The target was a protein annotated as dihydrodipicolinate reductase, possibly a single domain of it.

Target sequence: MKNAFVGGLLAIMSAAPAAAQDYRPVTDKAEFLSLLAGKNLSNRLYAVNLAVSPDGTIAGTGAGWDITGTWSWQDGFFCREMSWGGDPIPYNCQLVEVAGNDMRFTIDQGAGDSASFRLR

The site spanned several strands and their connecting loops. It presented aromatic side chains (Tyr46, Trp65, Trp84, Phe105, Phe117) interspersed with aliphatic residues and the charges of Asp66, Arg80, Asp87 and Asp113.

The starting binder was an antibody Fv: VH: QVQLVQSGAEVKKPGASVKVSCKASGYNFTSNSINWVRQAPGQGLEWMGWINPKNGNTNYAQKVQGRVTMTADTSTSTAYMDLRSLRSDDTAVYYCARPILNESPGDPDVWGQGTTVTVSS VL: DIVMTQTPLSLSVTPGQPASISCKSSQSLRFADFPELLYWYLQKPGQPPQLLIYKVSDRYSGVPDRFSGSGSGTDFTLKISRVEAEDVGIYYCMQPLAAPYTFGQGTKVEIK

Here is the predicted structure of the unmutated complex.
């Protein structure tokens, strides 16, 4: 005996599906700093909150541990190294992309994995 | 000696509240968040939330959001978990825990001994 | 929520033989080049959990070298090269990366 729940069911598309965001590269340091505009990089799902300061410092928290680090802008990339609860995150240059209030950082100059943040 | 020592067992009726304490000793209390994890009889481990004693920030599991308050008293190095509107399915052993990201001398991963909370009518 | 799925849920091992426990996450634990946060705990009968492995493969101090962790992304493994009587208990994987922090269901390891 098979149960069938077929018939009459309306496909409810009450919210637009998560569309691919229209990210664009940010290769100019001055534009990068302007987009930050004193806001933090926030990812609330992973409990990450970072202040990227114009003086080349990074400070914040991730998953309940402190993050500290330094950054520079090199050849159109955001290059940084950090300490996360005392654990080193090695120097890496990242492609920066923006879509509205969202910013995405892709390691190995865009070839590797990404992390996305909300500007807050 | 690094320790988390919890308050004793509690028996409660549905609708009541319970407040479990977790006293830390032997390390810098504000260095890491205190997590609360519970285990119903014969079941696995369920994370309830954490509190950062340095700044009082919290993060609660959705399942207990609205019924739980986690606090920390840095003057006594004690974390508290207050669970309200108790139900029978809140019957569990409640642990406080201090997980690590990096291992440092004098800063170990440590769990409290557990506090049994029984909710029955 | 990131669901952590352990297999097997129960394991009966002859002393001195190896054991292997799988943990699969419903989402990748990779976040750019941050260390992957995958932890293994042992809960011995009547005791709170104790840390064995953190960040996938880092052995906690005092944990014997017969315990090893490996994996990446969504697939992780705890291995015990030679099970001893003191290894009896329930093993949990856990991710403290994305709230809510989640545990696997547990794998009960017994000596036969």
């Amino acid at each position: 005996m098979k149960n069938a729940f077929v018939g009459g069911l309306l496909a409810i598309m009450s919210a637009a599906p998560a569309a691919a965001q229209d990210y664009r590269p940010v290769t100019d340091k001055a534009e990068f700093l302007s987009l930050l505009a004193g806001k933090n990089l926030s990812n609330r799902l992973y409990a990450v909150n970072l202040a990227v300061s114009p003086d080349g410092t990074i400070a914040g928290t991730g998953a309940g541990w402190d993050i500290t680090g330094t950054w520079s802008w090199q050849d159109g990339f955001f290059c940084r190294e950090m300490s996360w609860g005392g654990d080193p995150i090695p120097y890496n240059c990242q492609l920066v992309e923006v879509a509205g209030n969202d910013m995405r950082f892709t390691i190995d100059q865009g070839a590797g994995d990404s992390a996305s943040f909300r500007l807050r | 000696q690094v320790q988390l020592v919890q308050s004793g067992a509690e028996v409660k009726k549905p609708g009541a509240s319970v407040k479990v304490s977790c006293k830390a000793s032997g390390y810098n209390f504000t260095s890491n968040s205190i997590n609360w994890v519970r285990q119903a009889p014969g079941q696995g481990l369920e994370w309830m939330g954490w509190i950062n004693p340095k700044n009082g920030n919290t993060n609660y599991a959705q399942k207990v959001q609205g019924r739980v308050t986690m606090t920390a008293d840095t003057s006594t190095s004690t974390a508290y978990m207050d669970l309200r509107s108790l139900r029978s399915d809140d019957t569990a052993v409640y642990y406080c825990a201090r997980p690590i990201l990096n291992e440092s001398p004098g800063d170990p991963d440590v769990w409290g001994q557990g506090t049994t909370v029984t909710v029955s009518s | 929520d990131i669901v952590m799925t352990q297999t097997p849920l129960s394991l009966s091992v002859t002393p001195g033989q190896p054991a292997s426990i799988s943990c699969k996450s419903s989402q990748s634990l990779r976040f750019a080049d941050f260390p992957e946060l995958l932890y293994w705990y042992l809960q011995k009968p009547g005791q709170p959990p104790q840390l064995l492995i953190y960040k996938v493969s880092d052995r906690y101090s005092g944990v014997p070298d017969r315990f090893s962790g490996s994996g990446s992304g969504t697939d992780f493994t705890l291995k015990i090269s030679r099970v001893e009587a003191e290894d009896v208990g329930i093993y949990y994987c856990m991710q403290p990366l994305a709230a809510p922090y989640t545990f696997g269901q547990g794998t009960k390891v017994e000596i036969k």

Binder residues are marked VH or VL and numbered sequentially along each chain; unmarked residues belong to the target. All structures and binding outcomes were computed from predicted interfaces rather than measured. Each trial was compared with its parent, the best design at that point.

## Trial 1: VH 32, VL 32 and 97

With serine in place of VH Asn32, proline in place of VL Ala32 and tyrosine in place of VL Leu97, the variant was predicted to underperform the parent severely. No reliable pose emerged. The original residues had met Trp65, Ser114 and Tyr46, respectively. Proline lacks an amide hydrogen and may have disrupted the backbone hydrogen bond to Ser114, although its effect was not isolated.

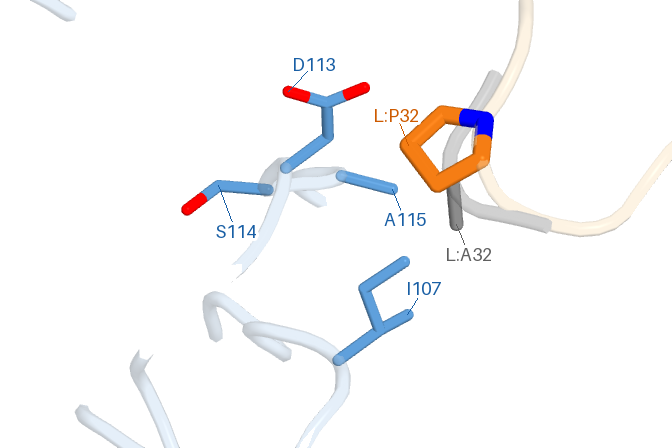
Proline (orange) in place of VL Ala32 (gray), with target Ile107, Asp113, Ser114 and Ala115 (blue). The close-ups each come from a single predicted structure, whose polar contacts are dashed; the discussion ignores those that don't recur across predictions.

## Trial 2: VH 101, VL 31 and 101

Tryptophan in place of VH Leu101, tyrosine in place of VL Phe31 and serine in place of VL Tyr101 were predicted to yield a poorer binder. VH Trp101 added hydrogen bonds to the Trp84 and Gly85 backbone, and VL Tyr31 to Asn43 and the Ser116 backbone. However, the pose shifted, VH Asn102 left Asp87, and the serine lost a marginal contact with Ala63. The added bonds apparently did not compensate.

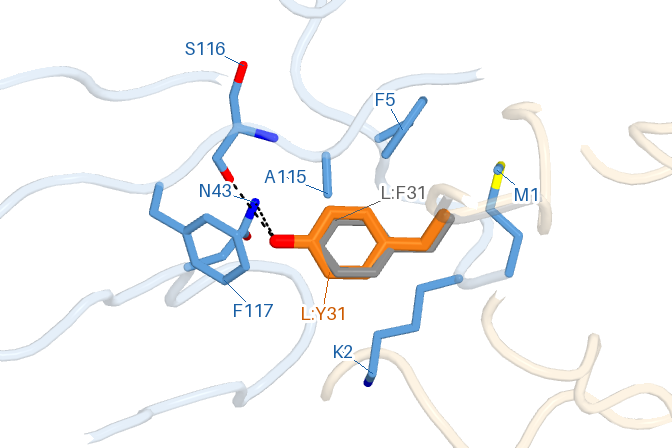
Tyrosine in place of VL Phe31, with target Asn43, Ala115, Ser116 and Phe117.

## Trial 3: VH 101 and VL 33

With phenylalanine in place of VH Leu101 and asparagine in place of VL Asp33, the modelled complex seemed more loosely bound. The phenylalanine kept the leucine's contacts and also reached Asp87. The asparagine still lay against Ile107 but offered Arg80 a hydrogen bond instead of a salt bridge, so lost charge pairing was a plausible cause.

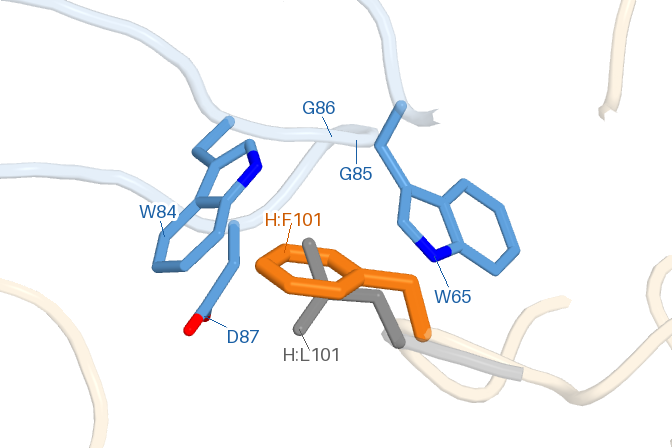
Phenylalanine in place of VH Leu101, with target Trp65, Trp84, Gly85 and Asp87.

## Trial 4: VH 54, VL 34 and 37

When introduced together, tyrosine in place of VH Lys54, alanine in place of VL Phe34 and phenylalanine in place of VL Leu37 greatly impaired predicted binding. The variant could not be placed with confidence. In the parent, VH Lys54 grazed Asp66, VL Leu37 touched Trp84, and VL Phe34 lay among Ile67, Met82, Trp84 and Ile89. Removing the ring from that hydrophobic cluster probably contributed.

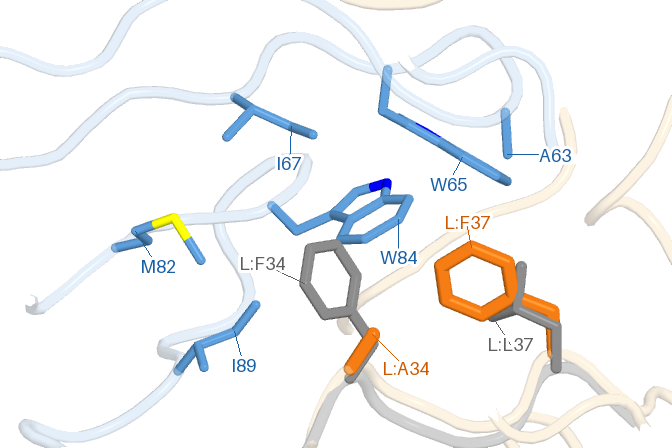
Alanine in place of VL Phe34 and phenylalanine in place of VL Leu37, with target Trp65, Ile67, Met82, Trp84 and Ile89.

## Trial 5: VH 102, VL 30 and 31

For aspartate in place of VH Asn102, lysine in place of VL Arg30 and isoleucine in place of VL Phe31, the computed verdict was impairment. The aspartate brought a like charge near Asp87, the lysine lost the salt bridge to Asp113, and the isoleucine kept Tyr46 but surrendered Asn43, Ala115 and Phe117. The pose also shifted, and VL Ala32 lost its bond to Ser114. Any of these could have mattered.

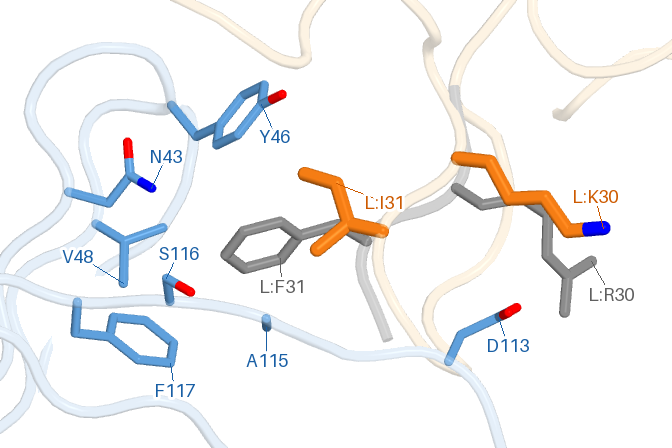
Isoleucine in place of VL Phe31 and lysine in place of VL Arg30, with target Tyr46, Asp113 and Phe117.

## Trial 6: VL 31, 35 and 55

The changes were tyrosine in place of both VL Phe31 and VL Lys55, and isoleucine in place of VL Pro35; the predicted hold was far looser. Without a dependable pose, the cause remained uncertain. Replacing the lysine removed the charge paired with Asp87, while replacing the proline may have relaxed a loop that rested on Trp84 and Ile89.

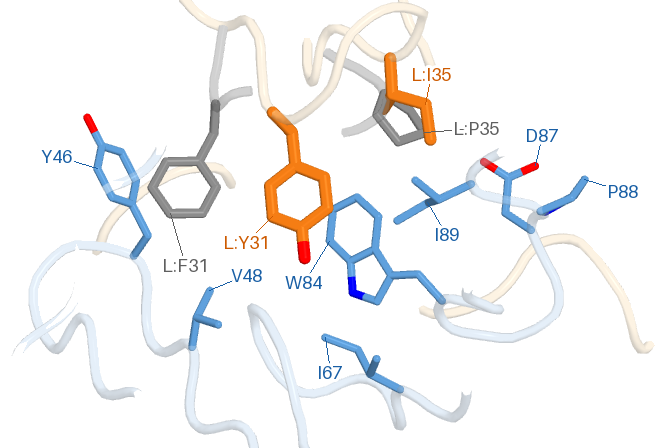
Tyrosine in place of VL Phe31 and isoleucine in place of VL Pro35, laid onto the parent's pose, with target Tyr46, Trp84 and Ile89.

## Trial 7: VL 32 and 99

With methionine in place of VL Ala32 and isoleucine in place of VL Ala99, the variant was predicted to outperform the parent by a wide margin. Where alanine had bonded to the Ser114 backbone, the long, flexible methionine reached Phe105, Ile107, Ala115 and Phe117. The isoleucine turned a faint contact with Leu45 into a backbone hydrogen bond and rested against Ala47, while VL Phe31 traded Asn43 for Val48. Greater burial of nonpolar surface probably helped, and both changes were carried forward.

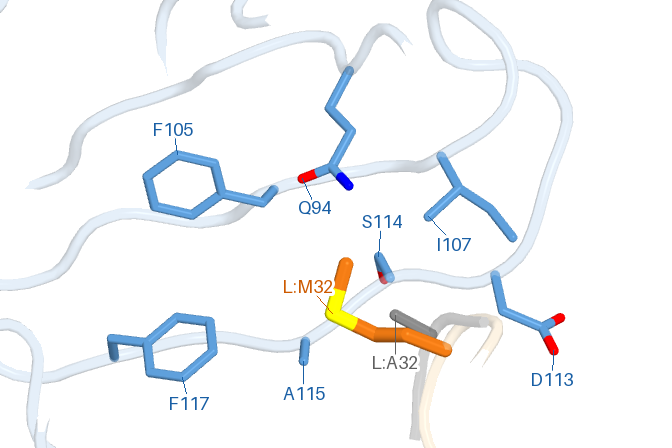
Methionine in place of VL Ala32, with target Phe105, Ile107, Ala115 and Phe117.

## Trial 8: VH 52 and 102

Tyrosine in place of VH Asn52 and lysine in place of VH Asn102 were predicted to give a better binder. Whereas asparagine had only brushed Thr61, the tyrosine packed against it and hydrogen-bonded to Asp66. The lysine extended contact from Asp87 to Gly86, and its charge plausibly suited that acidic neighbour. VH Ser33 and VH Pro99 also gained backbone hydrogen bonds, to Gly64 and Trp65 respectively. This design became the parent.

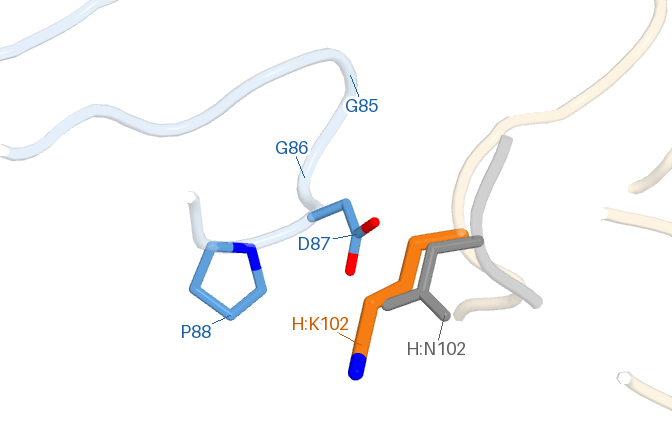
Lysine in place of VH Asn102, with target Gly85, Gly86, Asp87 and Pro88.

## Trial 9: VH 100 and VL 37

With tryptophan in place of both VH Ile100 and VL Leu37, the modelled complex seemed much more loosely bound. VH Trp100 found no stable partner where isoleucine had grazed Trp65, while VL Trp37 kept Trp84 and added Trp65. Despite gains elsewhere, VH Pro99 lost its bond to Trp65, VH Leu101 left Trp84 and VH Trp50 left Ala47, suggesting that the bulky rings displaced their neighbours.

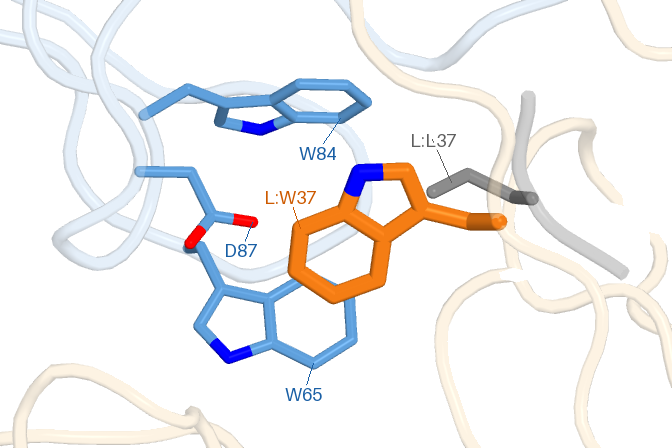
Tryptophan in place of VL Leu37, with target Trp65, Trp84 and Asp87.

## Trial 10: VH 33 and VL 98

When introduced into the parent, tyrosine in place of VH Ser33 and tryptophan in place of VL Ala98 sharply impaired predicted binding. The tyrosine reached Trp65 but forfeited the serine's hydrogen bonds to Gly64, and the tryptophan kept Tyr46 but lost Leu45. VH Tyr52 also parted from Thr61. Small residues may have allowed a closer approach to these target loops.

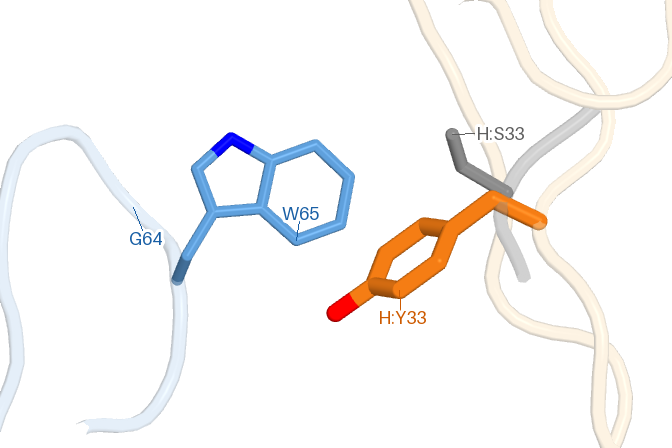
Tyrosine in place of VH Ser33, with the parent laid onto the new pose beside target Gly64 and Trp65.

## Trial 11: VH 99, VL 97 and 101

For leucine in place of VH Pro99, methionine in place of VL Leu97 and histidine in place of VL Tyr101, the computed verdict was improvement. The methionine retained Tyr46 and also reached Trp84, and VH Trp50 gained Ala63. The leucine kept the backbone bond to Trp65 without the proline's packing, while the histidine gave up a hydrogen bond to the Ala63 backbone. The new packing may have outweighed these losses. All three changes were kept.

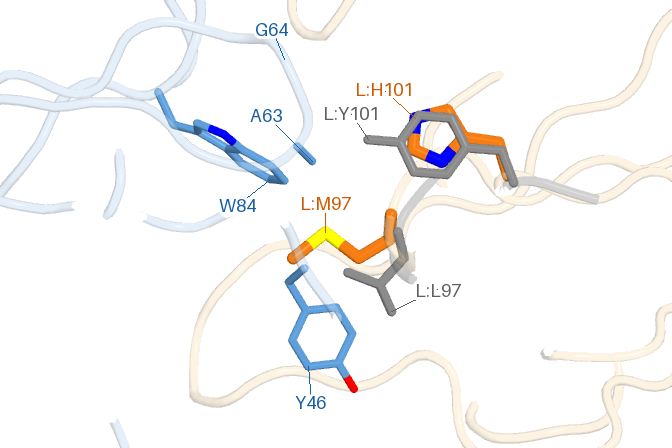
Methionine in place of VL Leu97 and histidine in place of VL Tyr101, with target Tyr46, Ala63, Gly64 and Trp84.

## Trial 12: VH 52 and VL 34

The changes were asparagine in place of VH Tyr52 and isoleucine in place of VL Phe34; the predicted hold was looser. The restored asparagine bonded to Asp66 but no longer covered Thr61 or Gly64, and VH Ser33 lost its backbone pairing with Gly64. The isoleucine kept Trp84 and Ile89 but fell short of Met82. Either ring's absence could have explained the decline.

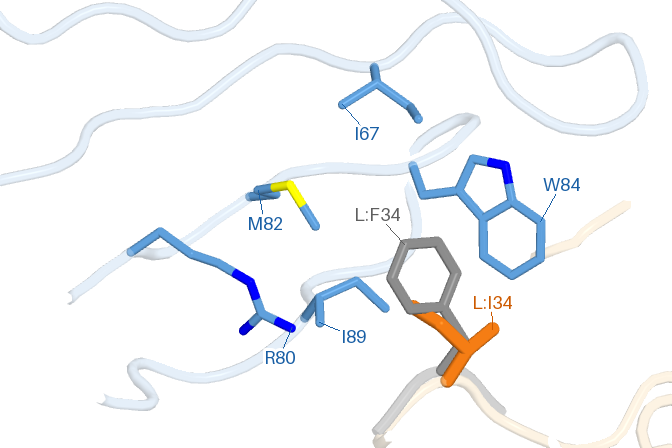
Isoleucine in place of VL Phe34, with target Met82, Trp84 and Ile89.

## Trial 13: VH 59 and VL 30

With leucine in place of VH Asn59 and serine in place of VL Arg30, the variant was predicted to roughly match the parent, which was retained. Leucine, like asparagine, merely skimmed Ala47, and the arginine had by now been only marginally in contact with Tyr46 and Asp113. Both positions appeared peripheral, although it was unclear why packing lost by VH Trp50 and VL Phe31 had no evident cost.

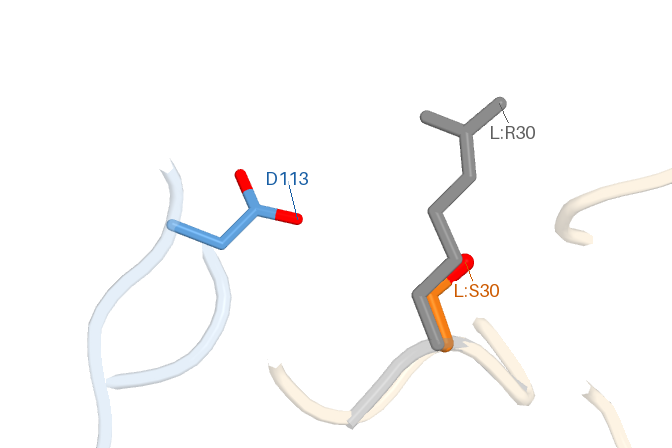
Serine in place of VL Arg30, with target Asp113.

## Trial 14: VH 101 and VL 33

Phenylalanine in place of VH Leu101 and isoleucine in place of VL Asp33 were predicted to leave a much poorer binder. The phenylalanine added Gly85 and Asp87, the isoleucine added Ile89, and VH Lys102 formed a salt bridge with Asp87. However, the bridge to Arg80 disappeared and VL Met32 lost Phe117. As in trial 3, leaving Arg80 unpaired was a likely cost, but both trials also carried the phenylalanine, so the effects could not be separated.

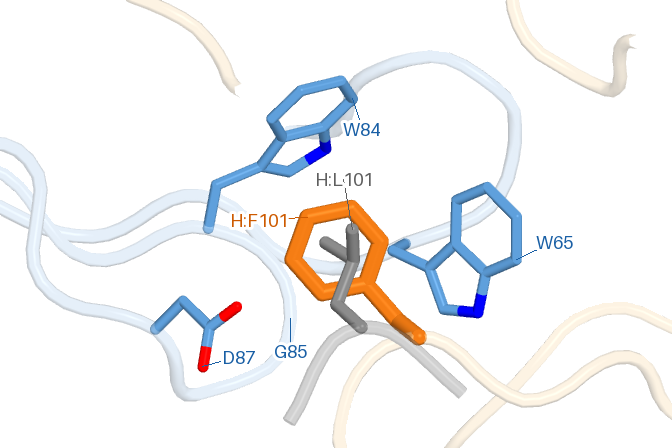
Phenylalanine in place of VH Leu101, with target Trp65, Trp84, Gly85 and Asp87.

## The resulting design

The best design came from trial 11 and included the changes from trials 7 and 8. It had a confidently modelled interface and was predicted to bind far better than the start.

Final sequence: VH: QVQLVQSGAEVKKPGASVKVSCKASGYNFTSNSINWVRQAPGQGLEWMGWIYPKNGNTNYAQKVQGRVTMTADTSTSTAYMDLRSLRSDDTAVYYCARLILKESPGDPDVWGQGTTVTVSS VL: DIVMTQTPLSLSVTPGQPASISCKSSQSLRFMDFPELLYWYLQKPGQPPQLLIYKVSDRYSGVPDRFSGSGSGTDFTLKISRVEAEDVGIYYCMQPMAIPHTFGQGTKVEIK

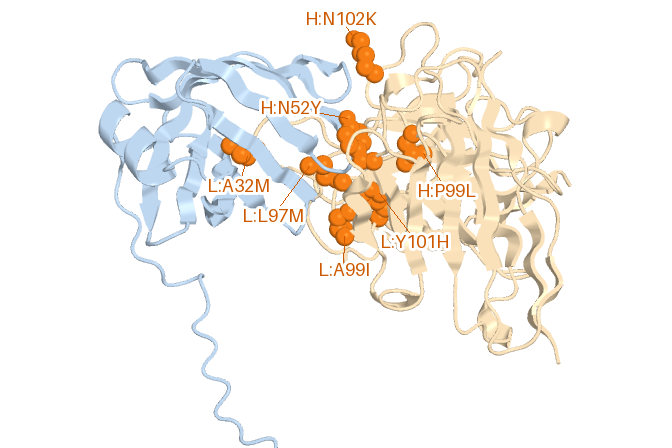
The final complex, with the target pale blue, the binder pale orange and side chains that differ from the start as orange spheres.

The predictions favored hydrophobic coverage of the target's aromatic surface: phenylalanine at VL 31 against Tyr46 and Phe117 and at VL 34 against Met82 and Trp84, with flexible methionines at VL 32, beside Phe105 and Ile107, and at VL 97, between Tyr46 and Trp84. VL Pro35, VL Leu37 and VH Leu101 completed the packing around Trp84, while VL Ile99 covered Leu45 and Ala47.

Around this core, they favored complementary polar groups: aspartate at VL 33 for Arg80, lysines at VL 55 and VH 102 near Asp87, and VH Tyr52 and VH Lys54 at Asp66. Small residues at VH 33 and VL 98 suited the close approach to the target's loops. Because changes always came in groups, these preferences remained inferences. Within that limit, the predictions argued against removing the core rings, breaking the charge pairs with Arg80 or Asp87, placing an acid beside Asp87, or crowding larger aromatics around Trp65 and Trp84.